# Shaping a minibinder for a CheW-like protein

The starting design is a helical minibinder of 81 residues that rests its first and third helices against the target, a bacterial CheW-like domain-containing protein. All structures and binding effects described here are computed, and none has been measured.

Target sequence: MTGEADSAAIATPPSGSRFILAQLDRLTLVFPANLVAETLLIERSQILPIPFYSSVVLGCIHHAGQLVPLVVTDALFGISSPLTKERLTVVRLGEQAQKFAGVGLVVERFLSSQTSEQLPAEIFNSDLYFPATESDATLKLFRTQLLSDELFLPQRWAASTSRS

Starting binder sequence: MSEEEEREAEEIIREMMETLKERGLEEALENFGKKLEEKFGDKPEIRKQLKFVFALILRFYGEEIEDEEFKRRMEEFIEED

Here is the predicted structure of the unmutated complex.
């Protein structure tokens, strides 16, 4: 695992760096474009539920011959938002996300693609929530450290000492 | 999936993980596929679900099982269903 470098961040992104903004409930996630392979719009019927995993893992889809596990991104931030839409927006991570390459993050909707100059500089100096300048929405830079290996292991198998 | 099917599926996953640790990736994959056919030969959706579980375990379980060719083979195996 080599993703620990600069977990405190992209303190000063290169000029012209691109970012993908996506909405979760009251939070806007800012994804460095180099972590993103693509954004997808999928039908809930494409999702194959998988047993034995945390409910944070919604299930999996096949996409372009690849297995894409789907994460309920709201849950990573303690947001309780029911997934009731028939079509889901997914940010699929790319190779720069290292061991999380190919993971799909379910978000409420795609908002925009912007350059670093179009974003408030304070989001790059801290990984905490910041209000968006004009919308009162909380703005947070996405980092792969929000994910853990434990999300992608069966819960009962690894940790169970008994089963009722 | 019924409770009975979940119990059988969990046993298959457990056996696969034990084989993976003791005998390596190739034998685990072979035995896993064989067990899927034996227990769920008539239930392609369940086989697909369990292949996804195995693929996730391979992807994230431990660093020594992160083999790009093996992951590609596993995803091809999943597509067969």
């Amino acid at each position: 695992m080599t993703g620990e470098a600069d977990s405190a961040a992209i303190a000063t992104p290169p000029s012209g760096s691109r970012f993908i903004l996506a909405q979760l409930d009251r939070l806007t996630l800012v994804f460095p474009a180099n972590l993103v392979a693509e954004t997808l719009l999928i039908e809930r019927s494409q999702i194959l539920p998988i047993p034995f995993y945390s409910s944070v893992v919604l299930g999996c889809i096949h996409h372009a011959g690849q297995l894409v596990p789907l994460v309920v991104t709201d849950a990573l931030f303690g947001i309780s938002s029911p997934l009731t839409k028939e079509r889901l927006t997914v940010v699929r991570l790319g190779e720069q996300a290292q061991k999380f390459a190919g993971v799909g993050l379910v978000v409420e909707r795609f908002l925009s693609s912007q350059t670093s100059e179009q974003l408030p500089a304070e989001i790059f100096n801290s990984d905490l929530y910041f209000p968006a300048t004009e919308s009162d929405a909380t703005l947070k830079l996405f980092r792969t450290q929000l994910l853990s290996d434990e999300l992608f292991l069966p819960q009962r198998w690894a940790a169970s000492t008994s089963r009722s | 999936m019924s409770e009975e099917e979940e119990r059988e599926a969990e046993e298959i996953i457990r056996e696969m993980m034990e084989t993976l640790k003791e005998r390596g990736l190739e034998e685990a994959l072979e035995n896993f596929g064989k067990k899927l056919e034996e227990k769920f030969g008539d239930k392609p959706e369940i086989r697909k679900q369990l292949k996804f579980v195995f693929a996730l375990i391979l992807r994230f379980y431990g660093e020594e099982i992160e083999d790009e060719e093996f992951k590609r083979r596993m995803e091809e195996f999943i597509e067969e269903d």

Binder helix 3 lies along a largely hydrophobic surface. Near one end, binder Q49 hydrogen-bonds to the backbone of target P49. Binder F52, V53 and L56 cover a patch that includes target I50, P51, Y53, C60 and L67, and farther along, binder F60 meets target F100 and F152. Helix 1 leans on target F52 and W157. Note that each chain has its own F52.

Mutations always refer to the binder. Each candidate is built from and compared with the current lead, initially the starting design.

## F60->E

Would F60->E be a gain or a loss for binding to the target? A large loss is predicted. Binder F60 nestles against target F100 and F152, whereas the glutamate variant cannot be placed reliably. Trading an aromatic ring for a charge probably removes hydrophobic contact and adds the cost of pulling a carboxylate out of water. The starting design remains the current lead.

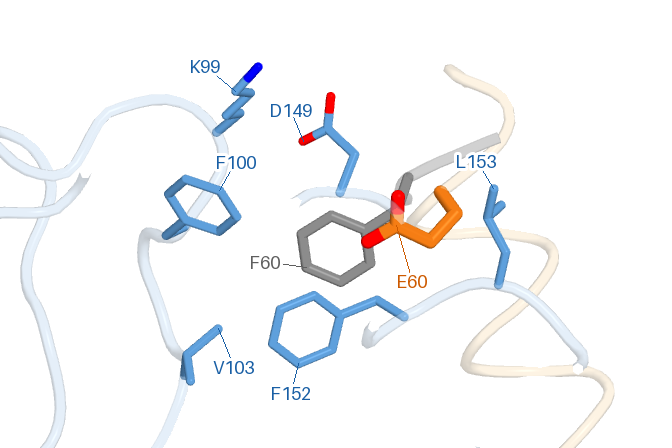
F60->E beside target F100, D149 and F152, with the old side chain in gray, the new one in orange and target residues in blue. Each close-up shows one of several predicted models, with close polar atoms joined by dashes; a bond that most other predictions lack is treated as absent in the text.

## R14->Y

Does the R14->Y variant hold on to the target more tightly? Seemingly not; its predicted grip stays similar. In helix 1, the arginine only grazes target W157, while tyrosine lies against both R156 and W157. The added contact brings no clear benefit, and the mutation is left behind.

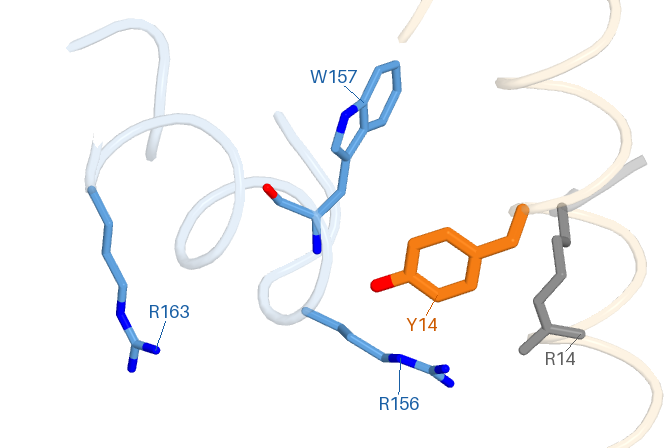
R14->Y near target R156, W157 and R163.

## E45->R

What does E45->R do to the interaction with the target? It tightens the modelled interaction. The glutamate in helix 3 has no lasting target contact, but arginine reaches target L48. Its long hydrocarbon stem may cover the leucine while its charged tip stays in water. This candidate becomes the current lead.

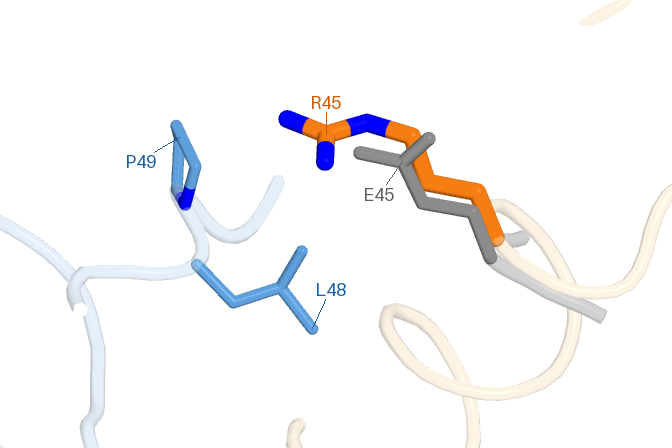
E45->R beside target L48 and P49.

## K71->T

Does K71->T make the binder stick better? No, predicted binding stays roughly where it was. Threonine gives up the lysine's faint contact between helix 4 and target Q66. Elsewhere, binder E6 gains a salt bridge to target R156, while binder E6 and I13 leave target F52. These shifts may offset one another, and K71 stays.

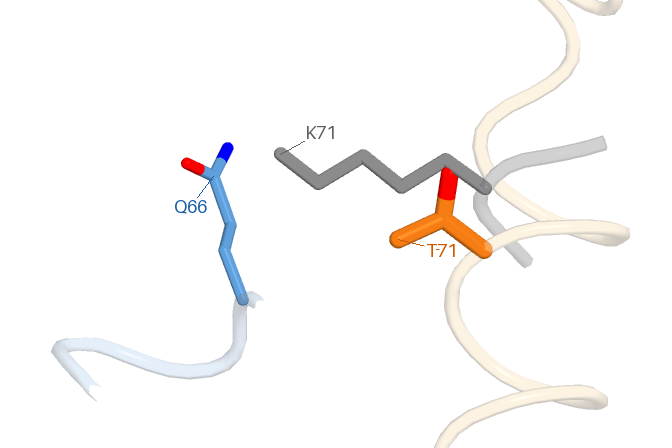
K71->T near target Q66.

## F60->W

Is the F60->W variant worse at binding than the current lead? No, it is predicted to be about equivalent. Tryptophan keeps the contacts with target F100 and F152 and adds V103, while binder E6 loses touch with target F52. The site appears to accept a larger aromatic ring without rewarding it, so F60 is retained.

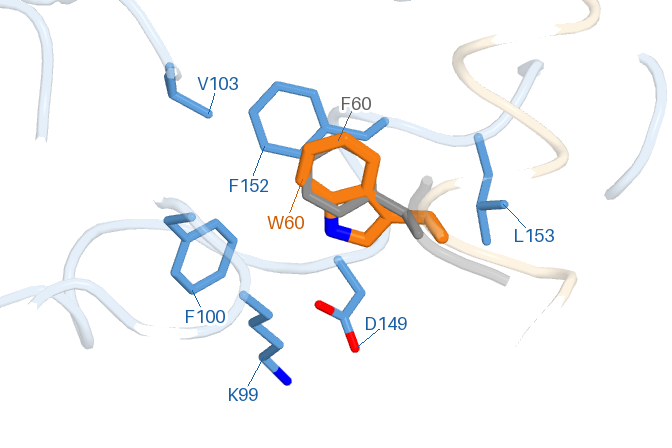
F60->W among target F100, V103 and F152.

## Q49->R

If we make Q49->R, do we lose affinity? Yes, predicted affinity falls. Like glutamine, arginine touches target L48 and hydrogen-bonds to the backbone of P49, so its own contacts do not explain the drop. Binder F52 does lose contact with target I50, which may reflect a small shift of helix 3. The current lead keeps Q49.

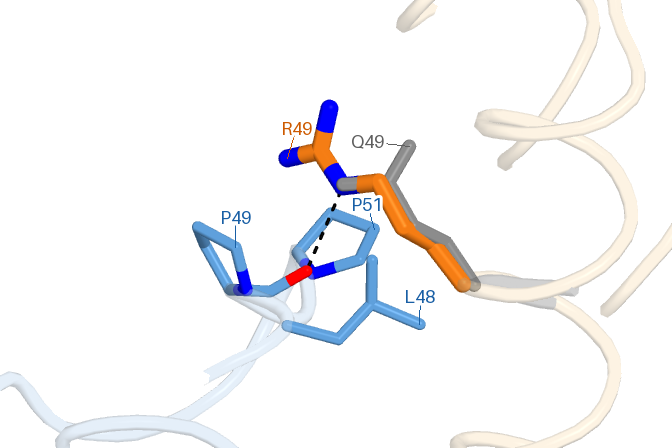
Q49->R beside target L48, P49 and P51.

## Q49->F/F60->Q/K71->L

Would Q49->F/F60->Q/K71->L be a gain or a loss for binding? The prediction is a heavy loss, with no dependable bound arrangement. Phenylalanine has no side-chain donor to offer the backbone of target P49, and glutamine is a polar substitute for the ring beside target F100 and F152. Binder K71 only brushes target Q66, making it a less likely cause, but the effects cannot be separated. None is kept.

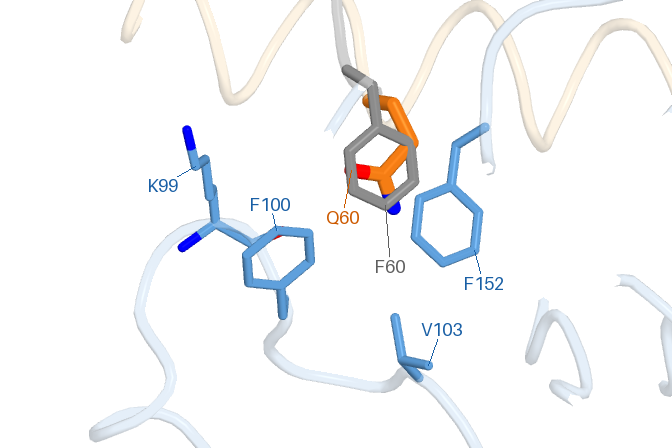
F60->Q near target F100, V103 and F152, with the variant laid onto the earlier design's pose.

## V53->I

Does the V53->I variant hold the target more tightly? Seemingly yes, going by the prediction. Valine touches target P51 and Y53, and isoleucine extends that reach to I50 and F52. One extra carbon plausibly fills the space along this loop better. Binder Q49 also picks up target P51, although binder I13 loses target F52 and binder F52 loses target I50. The mutation joins R45 in the current lead.

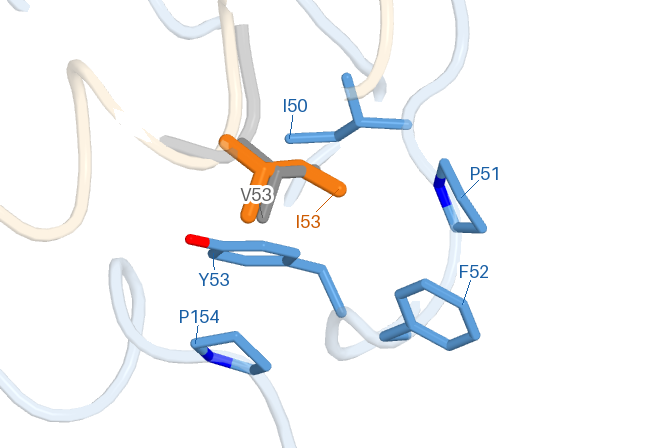
V53->I against target I50, P51, F52 and Y53.

## E63->G

What does E63->G do to the interaction? Nothing notable; the computed interaction holds. Neither residue at this loop position has a persistent target contact. Binder I13 and R14 settle against target F52 and W157, respectively, while binder E79 parts from target H62. The current lead is unchanged.

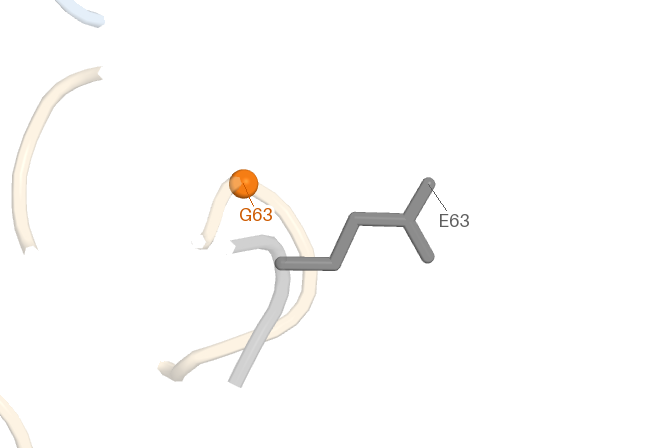
E63->G, with no target residue close enough to be drawn.

## F52->L/F60->E/I78->L

In your view, does F52->L/F60->E/I78->L make the binder stick better? No, it makes predicted binding much worse. Binder L52 keeps the contacts with target L48, C60 and L67, and L78 gives up only a glancing touch of target H62. Binder E60, however, loses target F100 and F152 and sits near the negative charge of D149. Binder R45, K48 and Q49 also let go of target L48.

Charge repulsion and lost aromatic contact fit the earlier result for F60->E alone, though the other mutations may contribute. The candidate is dropped.

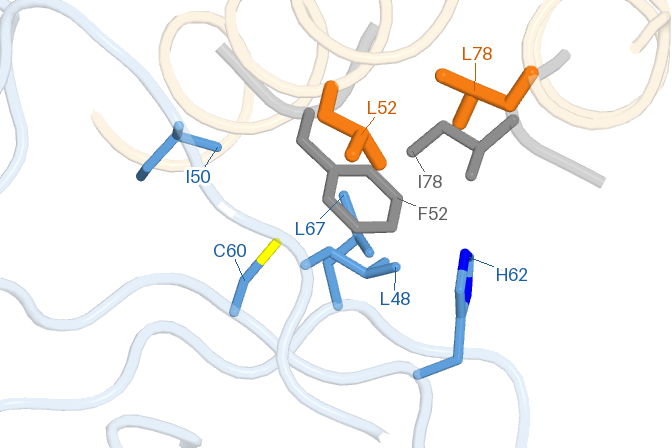
F52->L and I78->L with target L48, C60, H62 and L67.

## I57->K/Y61->M/I78->V

Is I57->K/Y61->M/I78->V worse at binding than the current lead? Yes, it is predicted to be far worse. Lysine still meets target P154, but brings a charge to a nonpolar contact. Methionine retains the tyrosine's light touch on target L153 and loses that on W157, from which binder M17 also separates. Binder position 78 stays marginal to target H62. A less hydrophobic fit around target P154 and W157 is a plausible cause, though no mutation is isolated. All three are discarded.

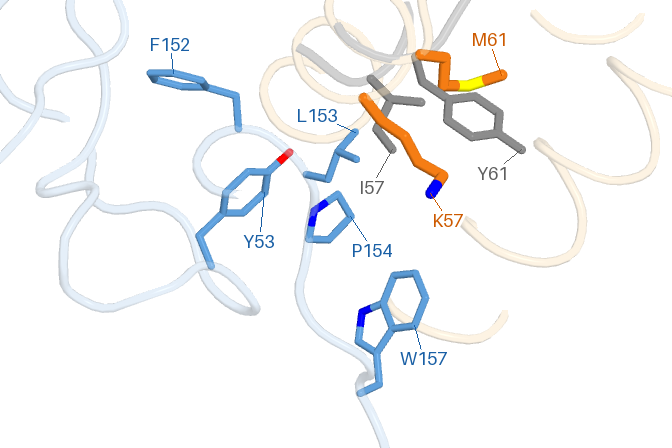
I57->K and Y61->M near target L153, P154 and W157.

## L56->G

If we make L56->G, do we lose affinity? Yes, expected affinity falls sharply. Binder L56 sits mid-interface against target Y53, L67 and P69, and without it no convincing complex emerges. Glycine probably leaves a hydrophobic cavity, and its flexibility may also weaken helix 3. The leucine stays.

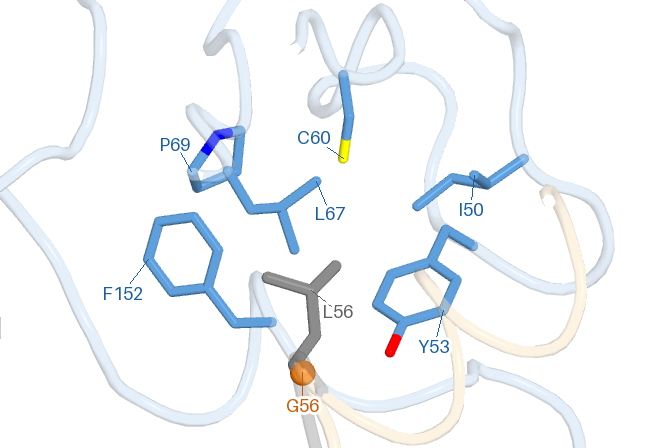
L56->G near target Y53, L67 and P69, with the variant superimposed on the earlier design's pose.

## A9->W/F52->L/Y61->I

Would A9->W/F52->L/Y61->I be a gain or a loss? It is a large computed loss, and the binder sits differently. Where the small A9 touches target F52, tryptophan instead meets target L48 and P49, hydrogen-bonding to the latter's backbone. Binder position 52 abandons target L48, C60 and L67, while position 61 moves from the fringe of target L153 and W157 to F52, P154 and R156. The bulky tryptophan may not fit the original arrangement, but it is not tested alone. The current lead stands.

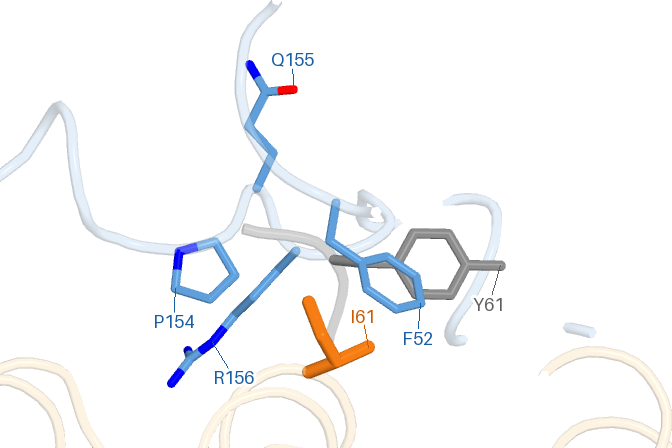
Y61->I near target F52, P154 and R156, with the old binder laid onto the new pose.

## E10->D/I53->R/E79->D

Does E10->D/I53->R/E79->D hold on more tightly? Seemingly not; its predicted grip loosens greatly, and its placement becomes uncertain. Arginine puts a long, charged side chain where isoleucine fits against target I50 through Y53. The shorter aspartates may also fail to reach their partners: target F52 and a salt bridge with R156 for binder E10, and target H62 for binder E79. Any of these could matter, and none is adopted.

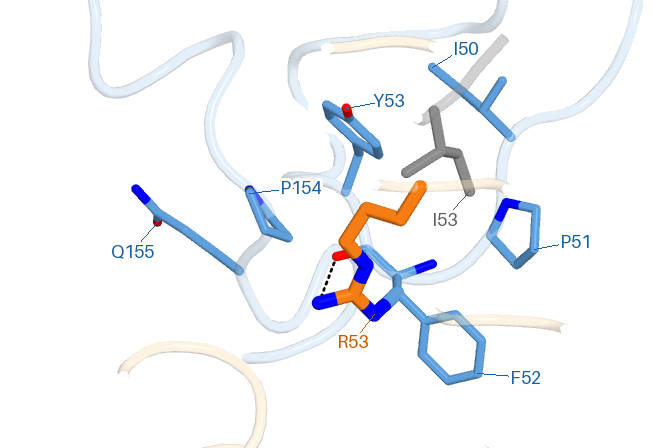
I53->R beside target I50, P51, F52 and Y53.

## E6->L

What does E6->L do to the interaction? It is predicted to tighten it. The glutamate in helix 1 merely skims target F52, whereas leucine rests on both P51 and F52. A nonpolar side chain likely suits these rings better, even though binder Q49 loses its contact with target P51. L6 is carried forward with R45 and I53.

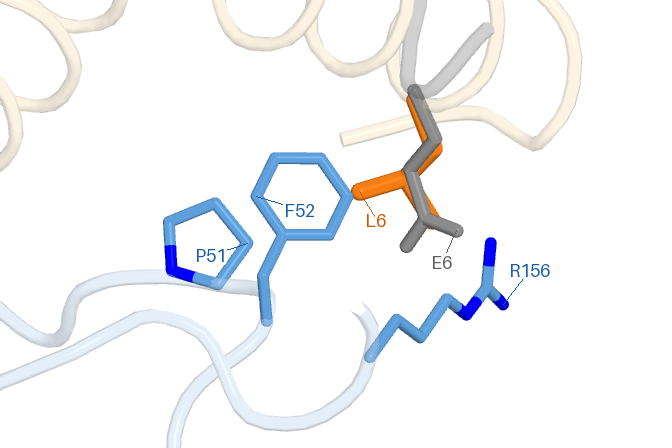
E6->L beside target P51, F52 and R156.

## E63->G/E66->P/F70->S

Would you expect E63->G/E66->P/F70->S to make the binder stick better? Yes, it improves predicted binding. None of the original residues has a steady hold on the target, nor do P66 and S70, and G63 only just reaches target K99 and D149. The firmer new contacts lie elsewhere: binder I65 meets target K99, and binder I13 meets target F52.

Glycine and proline alter backbone preferences, so the loop may reshape to present I65. E63->G alone is neutral in an earlier lead, which leaves the source of the gain unresolved. All three enter the current lead.

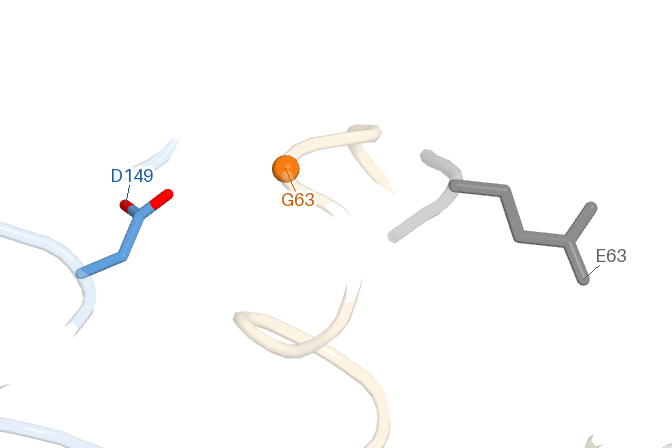
E63->G near target D149, with the old binder superimposed on the new pose.

## F52->M/I53->M/F60->Y

Is F52->M/I53->M/F60->Y worse at binding than the current lead? Yes, by a wide predicted margin. Binder M52 keeps the old partners and adds target H62, while M53 trades target I50 for P154. Binder Y60 adds target D149 and a hydrogen bond to the backbone of K99. Meanwhile, binder I13 and I65 lose their recently gained contacts, and binder R59 loses a hydrogen bond to the backbone of target A101.

This mixed picture does not readily explain so large a drop. Flexible methionines or a partly buried hydroxyl might be costly. The candidate is set aside.

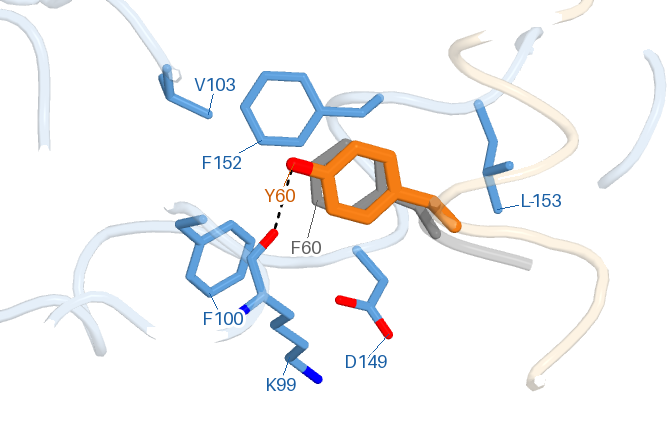
F60->Y among target K99, F100, D149 and F152.

## Q49->Y

If we make Q49->Y, do we lose affinity? Yes, modelled affinity falls steeply. Glutamine lies against target L48 and hydrogen-bonds to the backbone of P49, while the tyrosine variant finds no well-defined position on the target. A rigid ring may be too bulky here and unable to reproduce that bond. Q49 is retained.

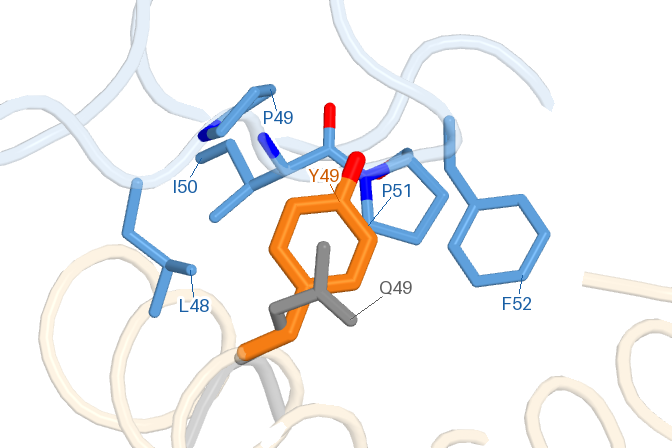
Q49->Y near target L48, P49 and P51, with the variant laid onto the earlier design's pose.

## The resulting design

The best design is the E63->G/E66->P/F70->S candidate, which also inherits E45->R, V53->I and E6->L. It is predicted to bind far better than the starting design, and its interface is modelled with confidence.

Final binder sequence: MSEEELREAEEIIREMMETLKERGLEEALENFGKKLEEKFGDKPRIRKQLKFIFALILRFYGGEIPDEESKRRMEEFIEED

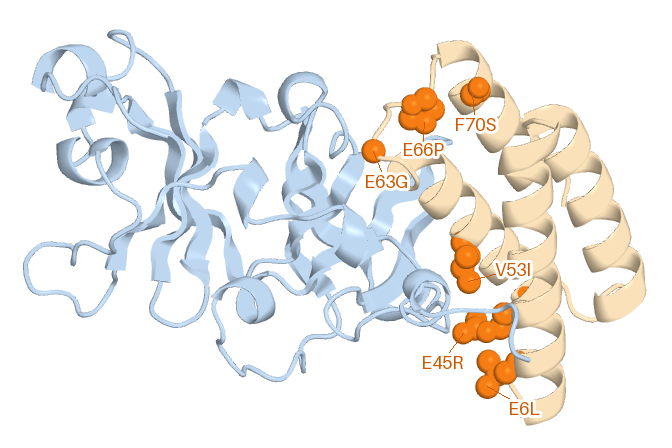
The whole final complex, with the target in pale blue, the binder in pale orange and side chains that differ from the start as orange spheres.

## What this target wants from a binder

The predictions favor a hydrophobic face on binder helix 3. Its center is L56, against target Y53, L67 and P69, and beside it isoleucine outperforms valine at binder position 53. Position 60 suits phenylalanine or tryptophan against target F100 and F152. Binder F52 and I57 complete the face, although their replacements appear only in combinations, so their individual importance is uncertain.

At the edges, the predictions favor glutamine at binder position 49 for the backbone of target P49, arginine at 45 to reach target L48, and leucine at 6 to cover target P51 and F52. Binder G63, P66 and S70 help as a group, perhaps by bringing I65 to target K99.

They disfavor glutamate at binder position 60, glycine at 56, and arginine or tyrosine at 49. Combinations that put a charge at 53 or 57 also fare poorly. Extra contacts alone do not ensure better predicted binding, so preserve the close-fitting nonpolar center and extend it with side chains that match the neighboring surface.